A phenylalanine, set in a helix with a tyrosine next door, is the most distinctive residue of this site on ISSo9, a nucleotidyltransferase domain protein from Micrococcales.

The target sequence is: MSDLRARRQAAGLTQAELAARAGTARPNIAAYESGAKVPSPEVLARLLEAMRPRPSDALAGNESAVSELARKFGAERLRVFGSTAKGIDTPGSDLDLVVDLSPGTSFYSLVEMEDALSDLLGVPVDIISEPSATDEIREHARDLELPTSAA

The starting design, a 65-residue minibinder, is: MKEKRLTWEEVRKELYEKAKELGIEVDEDNGIIIPVPSPEALREFKKFMRKKLKILEEQEKEEKQ

This is the structural model for those sequences.
């Protein structure tokens, strides 16, 4: 329980923000953090989910693992877009990725890649293929240097 | 009461029909062709696929019991 405050602060959330995300009141968060109250397993699961890292923070320090995993699913290029690319992501944000896949890669690979990356990073991942990207997405998407991140 | 179970063939057919509804091109052999024409269509299709695959997984789990 004392760990809860450290996890909340690492996620960049105030007590009020965590309470809102977990569907509870701020005084409950304060009570859980002080040890005055113990959350049920179900409430604890909601709190931990609400404290997911920012996608930006999840990517930092995992670039090599992300690169290796994405390439196993047929990724030739991987770009971030959305809130993460714009620098306005929050702990509740999804990680939005655009992928360039080898020709003929099945759609199942996209879903499998999403799940694998989400497990690796601890955040929800939403992957679109490059041909489905809008002009706005292409303009603001930022490369994750998959082929050149070895340095 | 549930006499009919989904097969992989039926799921692929349902995915094919859903893909056509969303304007997504389908691989002649067994798959859904990547790329997809819009991010909204892709997201809806992914949601539909996950739902169907989950049903198949639960059926396989029941059969192994």
């Amino acid at each position: 329980m004392s760990d809860l405050r450290a996890r909340r602060q690492a996620a960049g959330l105030t007590q009020a923000e965590l309470a809102a995300r977990a569907g509870t009141a701020r005084p409950n968060i304060a009570a859980y953090e002080s040890g005055a109250k113990v959350p049920s397993p179900e409430v604890l699961a909601r709190l931990l989910e609400a404290m997911r890292p920012r996608p930006s923070d999840a990517l930092a320090g995992n670039e090599s693992a992300v690169s290796e995993l994405a390439r196993k699913f047929g990724a030739e290029r991987l770009r971030v877009f959305g809130s993460t690319a714009k620098g306005i992501d929050t702990p509740g944000s999804d990680l939005d990725l655009v992928v360039d896949l080898s020709p003929g890669t099945s759609f199942y690979s996209l879903v499998e890649m999403e799940d694998a990356l989400s497990d690796l990073l601890g955040v929800p991942v939403d992957i679109i293929s490059e041909p489905s990207a809008t002009d706005e997405i292409r303009e603001h998407a930022r490369d994750l240097e998959l082929p050149t991140s070895a340095a | 009461m549930k006499e009919k179970r989904l097969t992989w063939e039926e799921v692929r057919k349902e995915l094919y029909e859903k893909a056509k509804e969303l304007g997504i091109e389908v691989d002649e052999d067994n798959g859904i062709i990547i790329p997809v024409p819009s991010p909204e269509a892709l997201r809806e299709f992914k949601k539909f696929m996950r739902k169907k695959l989950k049903i198949l997984e639960e059926q396989e789990k029941e059969e192994k019991q």

Every structure and binding outcome here is computed, not measured. Positions up to 65 below are the binder's, and higher numbers are the target's.

At the start, the binder's second helix lays L42, F45 and M49 against that phenylalanine, F107, and its hydrophobic neighbours. R43, K46 and R50 form salt bridges with the target's acidic E114, D115 and D126. Each variant is made from the best design so far and compared with it.

What is the binding consequence of the L15F+I32V+P35N+K46R variant? Reduced binding is predicted. Beforehand, L15 rests on Y108, I32 grazes T105, P35 meets P131, and K46 pairs with E114 and D126 while hydrogen bonding to the backbone of I127. The variant cannot be placed reliably on the target, so no single swap can be blamed. The starting design stays.

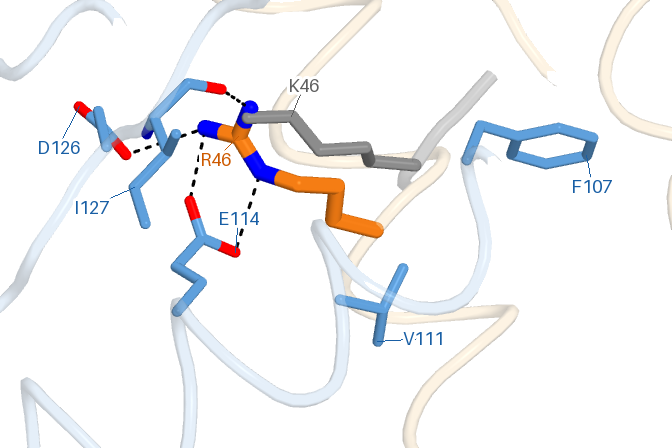
K46R near target E114, D126 and I127, with the old side chain in gray, the new one in orange and target residues in blue. The close-ups each come from a single predicted structure, whose polar contacts are dashed; a bond that most other predictions lack is treated as absent in the text.

Could you say whether K46L is a favourable change for binding the target? No, it is predicted to be unfavourable. Leucine at this second-helix position can make neither lysine's salt bridges nor its hydrogen bond to I127. That loss may matter in the starting design, though there is no dependable bound structure to confirm it.

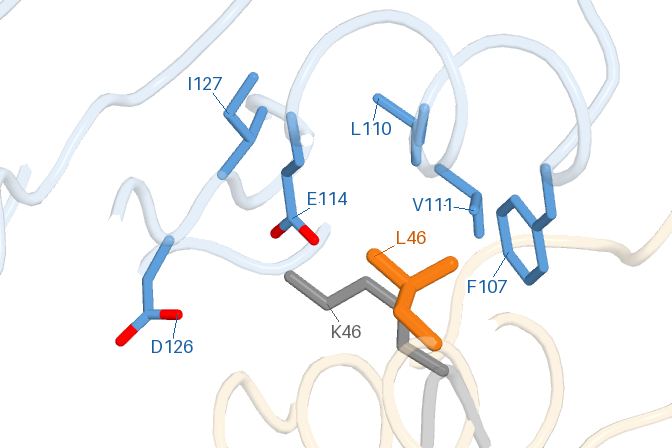
K46L beside target L110, V111, E114 and D126.

Does G31D+I33L improve binding to the target? Yes, by a large predicted margin. Both positions lie in the binder's second strand, and neither had a steady target contact. Now D31 lies against F107 and Y108, its backbone hydrogen bonding to that of F107, and L33 also meets F107. Binder L15 and Y16 gain contact with this phenylalanine as L42 loses it. Enclosing the ring while pinning its backbone plausibly explains the gain, although the swaps cannot be credited separately. Both carry forward.

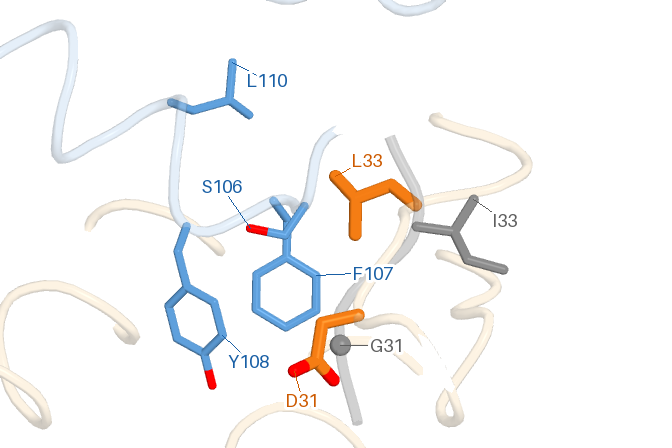
G31D+I33L with target S106, F107, Y108 and L110.

How would you sum up the effect of W8P+L42E+K46L+R50K? Enhanced binding is predicted. In the second helix, E42 gives up leucine's contact with L110 but adds hydrogen bonds to S129, its backbone and S132. L46 trades lysine's polar links for hydrophobic contact with L110 and V111, and K50 preserves the salt bridges to E114 and D115. In the first helix, P8 loses tryptophan's contact with Y108.

K46L was unfavourable alone in the starting design, so its effect may depend on its surroundings, or the new hydrogen bonds may outweigh its cost. All four swaps are kept.

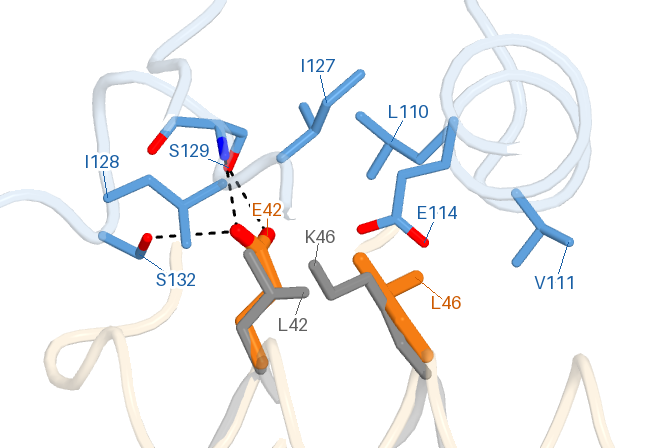
L42E+K46L among target L110, V111, I128, S129 and S132.

Is E42D a favourable change? No, it is computed to be strongly unfavourable, and no convincing complex emerges. Aspartate keeps the charge but is one carbon shorter, so it probably cannot reach S129 and S132 as glutamate does.

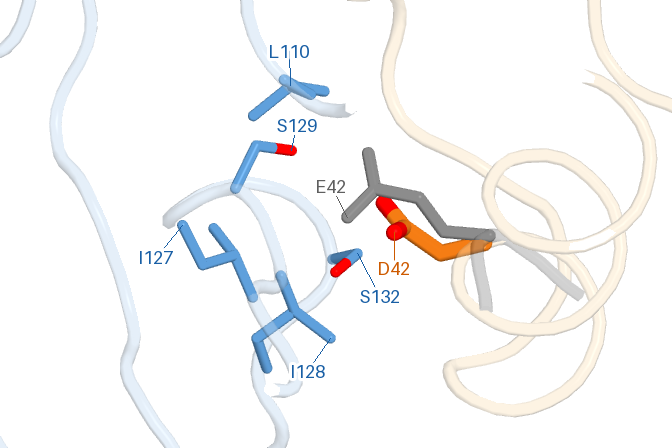
E42D laid onto the earlier design's pose, near target I128, S129 and S132.

Does R12I improve binding? No, it makes predicted binding much worse. Arginine and isoleucine alike only brush Y108 from the first helix, while elsewhere binder V26 loses touch with F107. These small changes do not readily explain so large a drop.

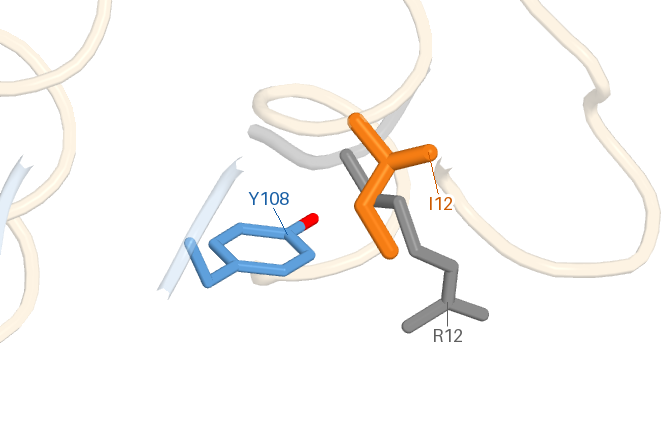
R12I next to target Y108.

What does D31E+E42T mean for binding? Greatly reduced binding is predicted, with no trustworthy placement on the target. The swaps alter two hydrogen-bonding positions at once: D31 beside F107, and E42 beside S129 and S132. Short, uncharged threonine seems a poor stand-in for glutamate, but this variant cannot separate the two effects.

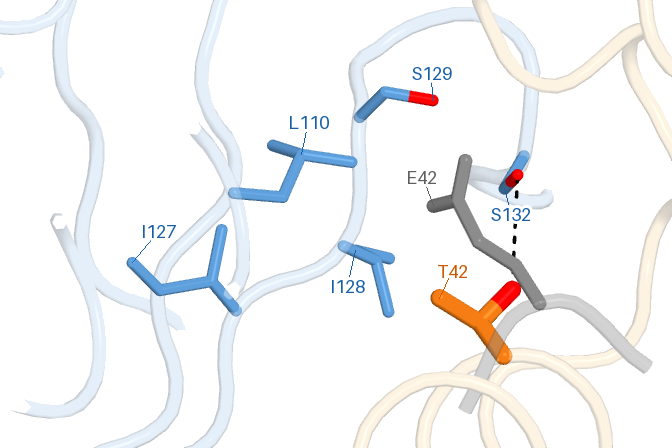
E42T with target I128, S129 and S132.

Could you say whether D31E alone is favourable? No, it is predicted to be very unfavourable, and the bound arrangement is again uncertain. D31 hydrogen bonds to F107 through its backbone, which glutamate could do in principle. The longer side chain may instead fit badly against F107 and Y108, or shift the strand's local shape.

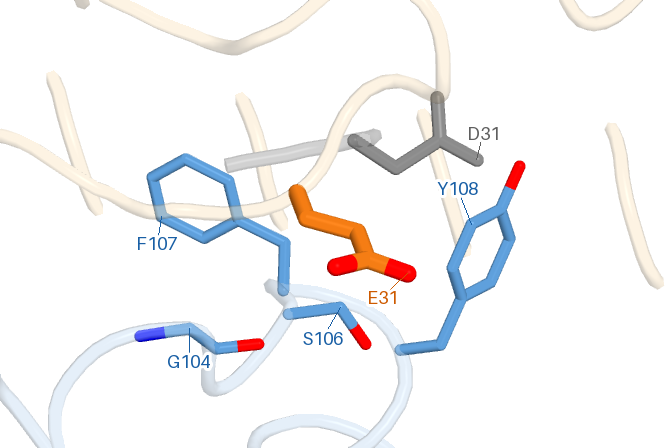
D31E beside target G104, S106, F107 and Y108.

Does R12L+R43K improve binding? No, modelled binding is far worse. In the best design so far, R12 skims Y108, while R43 in the second helix leans on I128 and forms a salt bridge with D96. Lysine retains the charge but lacks arginine's broad hydrogen-bonding group. With no reliable complex to inspect, either swap could be responsible, though this is another steep fall involving R12.

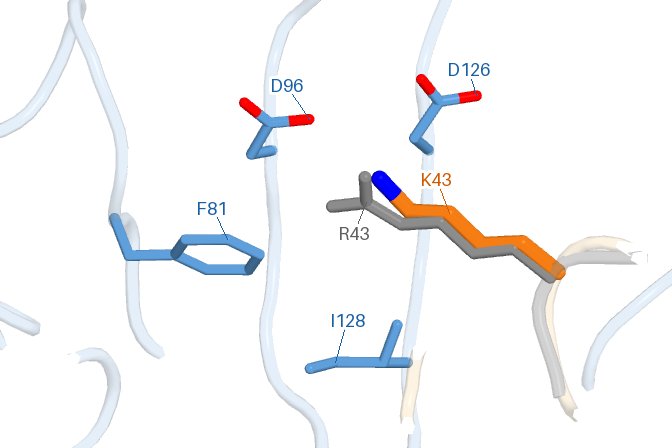
R43K among target F81, D96, D126 and I128.

What is the binding consequence of P35L+V36F+P37K+L53D? Sharply reduced binding is expected. In the loop before the second helix, F36 makes fuller contact than valine did, reaching S129, P131 and S132, but the flanking L35 and K37 lose the prolines' contacts. D53, in the second helix, leaves Y108 and only grazes V111. Putting a charge in place of leucine beside hydrophobic residues may be costly, as may removing two stiffening prolines.

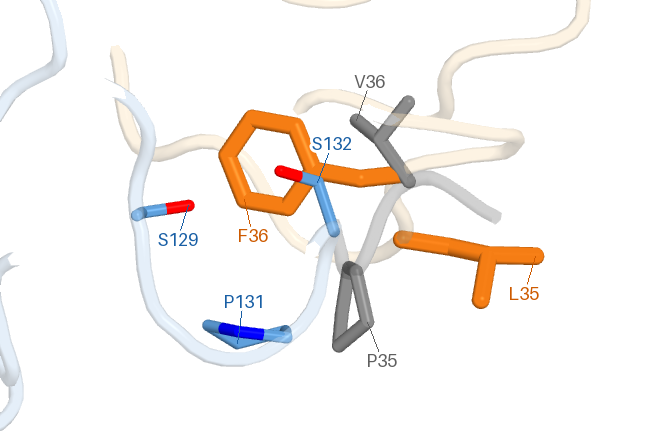
V36F+P35L near target S129, P131 and S132.

Would K2S+M49V be a favourable change? Yes, the prediction is favourable. Position 2 has no steady target contact before or after. In the second helix, V49 touches F107, Y108 and V111 just as methionine did, while R43 gains contact with F81 and K50 settles against D115. Compact valine may let the helix sit more snugly, but neither swap is tested alone. Both join the best design so far.

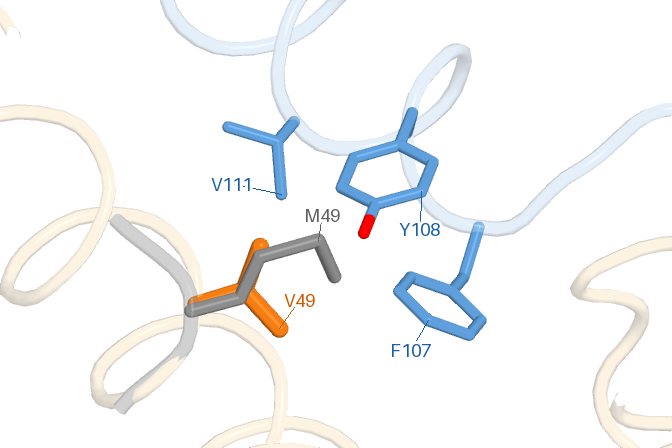
M49V against target F107, Y108 and V111.

Does T7S+I32S improve binding? No, it is predicted to be roughly neutral. Loop position 7 stays off the target, and serine at strand position 32 meets G104 as isoleucine did, suggesting that this contact needs little bulk. Gains and losses elsewhere appear to balance, and the swaps are not kept.

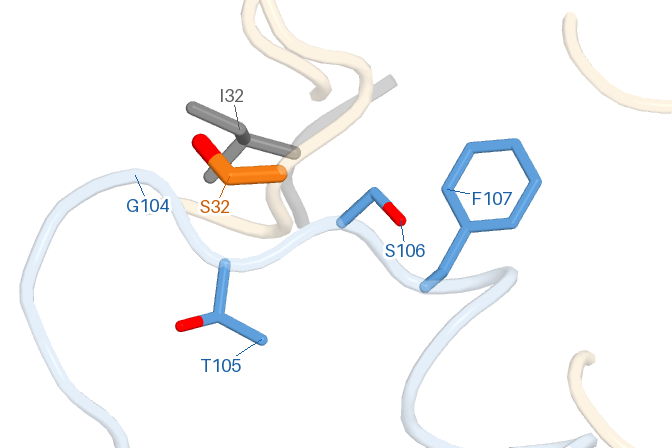
I32S beside target G104, T105 and S106.

How would you sum up L33F? Reduced binding is predicted. Phenylalanine keeps leucine's contact with F107 and adds one with L110, so the contacts alone do not explain the decline. The larger, more rigid ring may crowd a space that leucine fills comfortably.

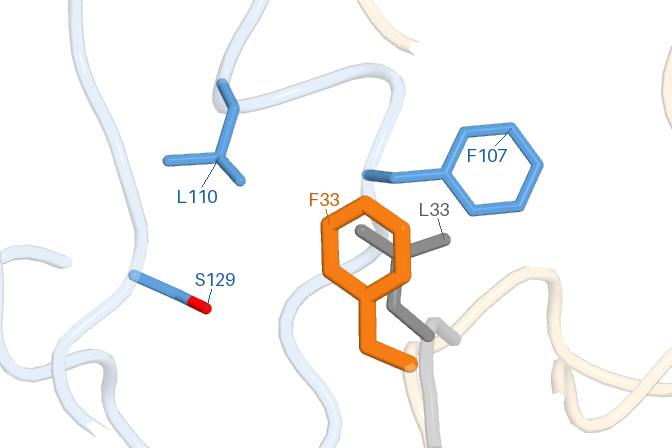
L33F with target F107, L110 and S129.

Is V26A+N30Q+F45M+V49I a favourable change? No, it is computed to be highly unfavourable. A26 in the first strand and M45 in the second helix both lose contact with F107, and loop residue Q30 loses a faint touch on S106. I49 retains valine's partners. Binder L15 also parts from F107, and D31's backbone hydrogen bond disappears. Together, the swaps seem to dismantle the pocket around the target's ring.

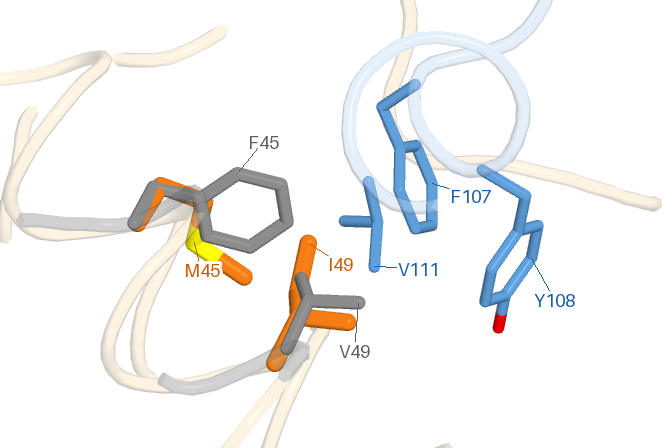
V49I+F45M near target F107, Y108 and V111.

Does I32S+I34P improve binding? No, it makes predicted binding worse. S32 still meets G104, and position 34 has no steady target contact either way, though R43 loses F81. Because I32S was tolerated earlier, suspicion falls on proline, which lacks a backbone amide hydrogen and could distort the strand carrying D31 and L33.

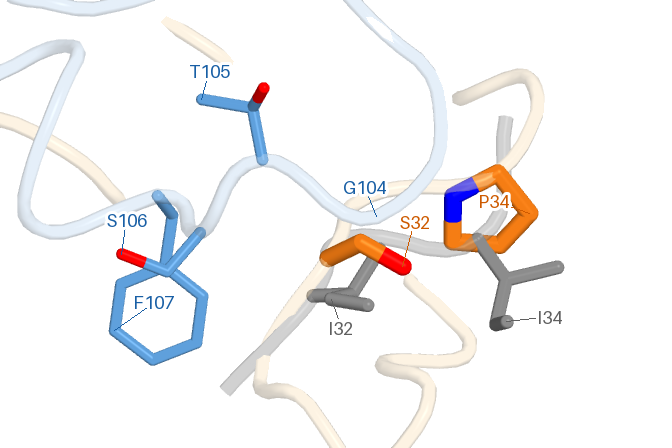
I32S+I34P alongside target G104, T105, S106 and F107.

What does M1N+L15N mean for binding? Reduced binding is expected. Position 1 remains out of contact. In the first helix, L15 lay against both F107 and Y108, whereas polar asparagine scarcely reaches Y108. V26 and D31 lose their hold on F107, including the backbone hydrogen bond. New hydrogen bonds from N30 to Y108 and from D31 to S106 apparently fail to compensate.

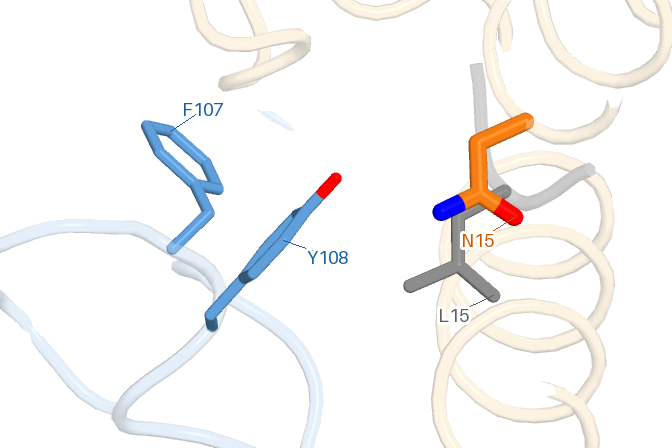
L15N beside target F107 and Y108.

Could you say whether P35Y is favourable? Yes, it is predicted to be favourable. Proline at this second-strand position rested on P131, yet tyrosine makes no steady target contact, and R43 loses F81 too. The contacts do not explain the gain, which might arise within the binder, since tyrosine generally suits a strand better than proline. P35Y carries forward.

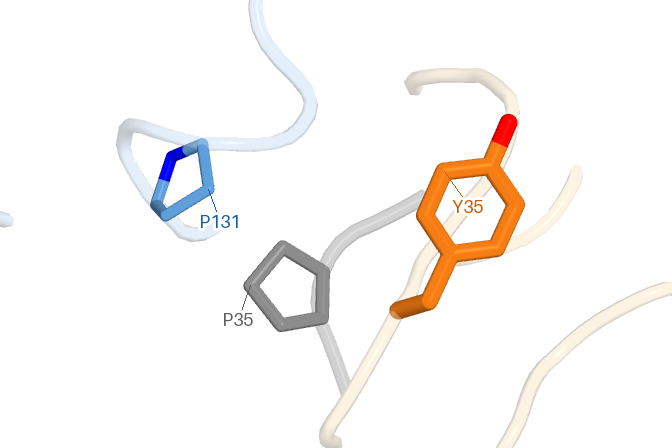
P35Y near target P131.

Does L33W+F45W+V49L+K50E improve binding? No, it makes modelled binding much worse. The bulkier W33, W45 and L49 all still touch F107, with W33 also reaching L110, but L46 loses V111. E50 replaces lysine's salt bridge to D115 with a negative charge close to both E114 and D115. Repulsion is a likely contributor, and crowding around F107 may add to it.

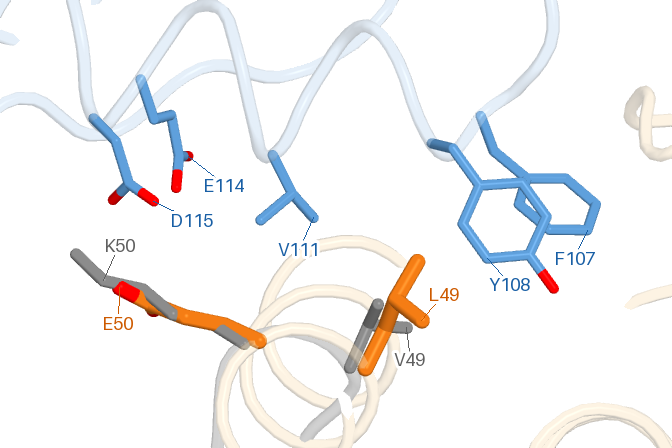
V49L+K50E with target F107, Y108, V111, E114 and D115.

What is the binding consequence of L15I+V36I+E42F+V49I? Reduced binding is predicted. The three isoleucines keep their predecessors' partners. F42 adds hydrophobic contact with L110 and I127 but gives up the hydrogen bonds to S129 and S132. That trade is the most visible change and suggests that the serines prefer a polar partner, although it is not isolated here.

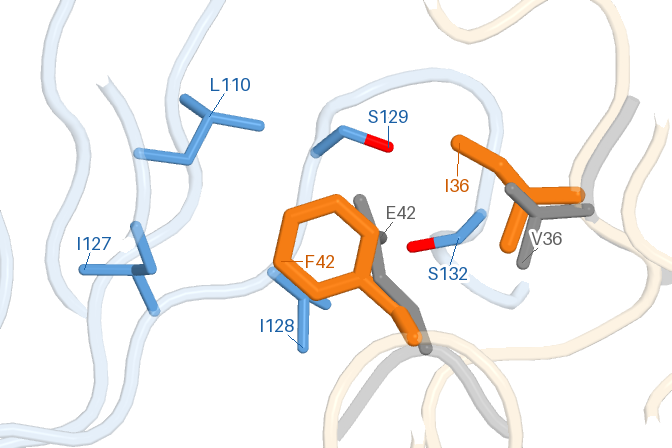
E42F+V36I among target L110, I127, I128, S129 and S132.

Which design comes out best overall? It carries K2S+W8P+G31D+I33L+P35Y+L42E+K46L+M49V+R50K, has a confidently modelled interface, and is predicted to bind far better than the starting design.

Its sequence is: MSEKRLTPEEVRKELYEKAKELGIEVDEDNDILIYVPSPEAEREFLKFVKKKLKILEEQEKEEKQ

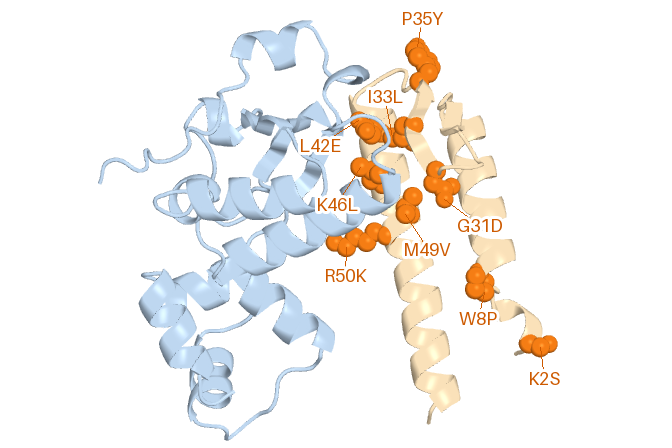
The whole final complex, with the target in pale blue, the binder in pale orange and side chains that differ from the start as orange spheres.

What does this target want from a binder? The predictions favour a fitted, largely hydrophobic pocket around target F107, built from binder L15, V26, L33, F45 and V49, with L46 and L53 extending the cover over L110, V111 and Y108. At the pocket's edge they favour aspartate at 31, whose backbone bonds to that of F107. Further along, P39 rests on I128, T134 and I137, and position 42 does best as a glutamate, long enough to hydrogen bond with S129 and S132. A positive side chain at 50 suits the acidic E114 and D115. Arginine at 12 and tyrosine at 35 are also favoured, for reasons the contacts do not reveal.

The predictions argue against changing the length of either acid at 31 or 42, even with its charge intact, and against an aromatic ring at 33. Less directly, since these swaps came with others, they discourage smaller or polar side chains in the hydrophobic lining around F107 and Y108, proline at strand position 34, and a negative charge facing E114 and D115.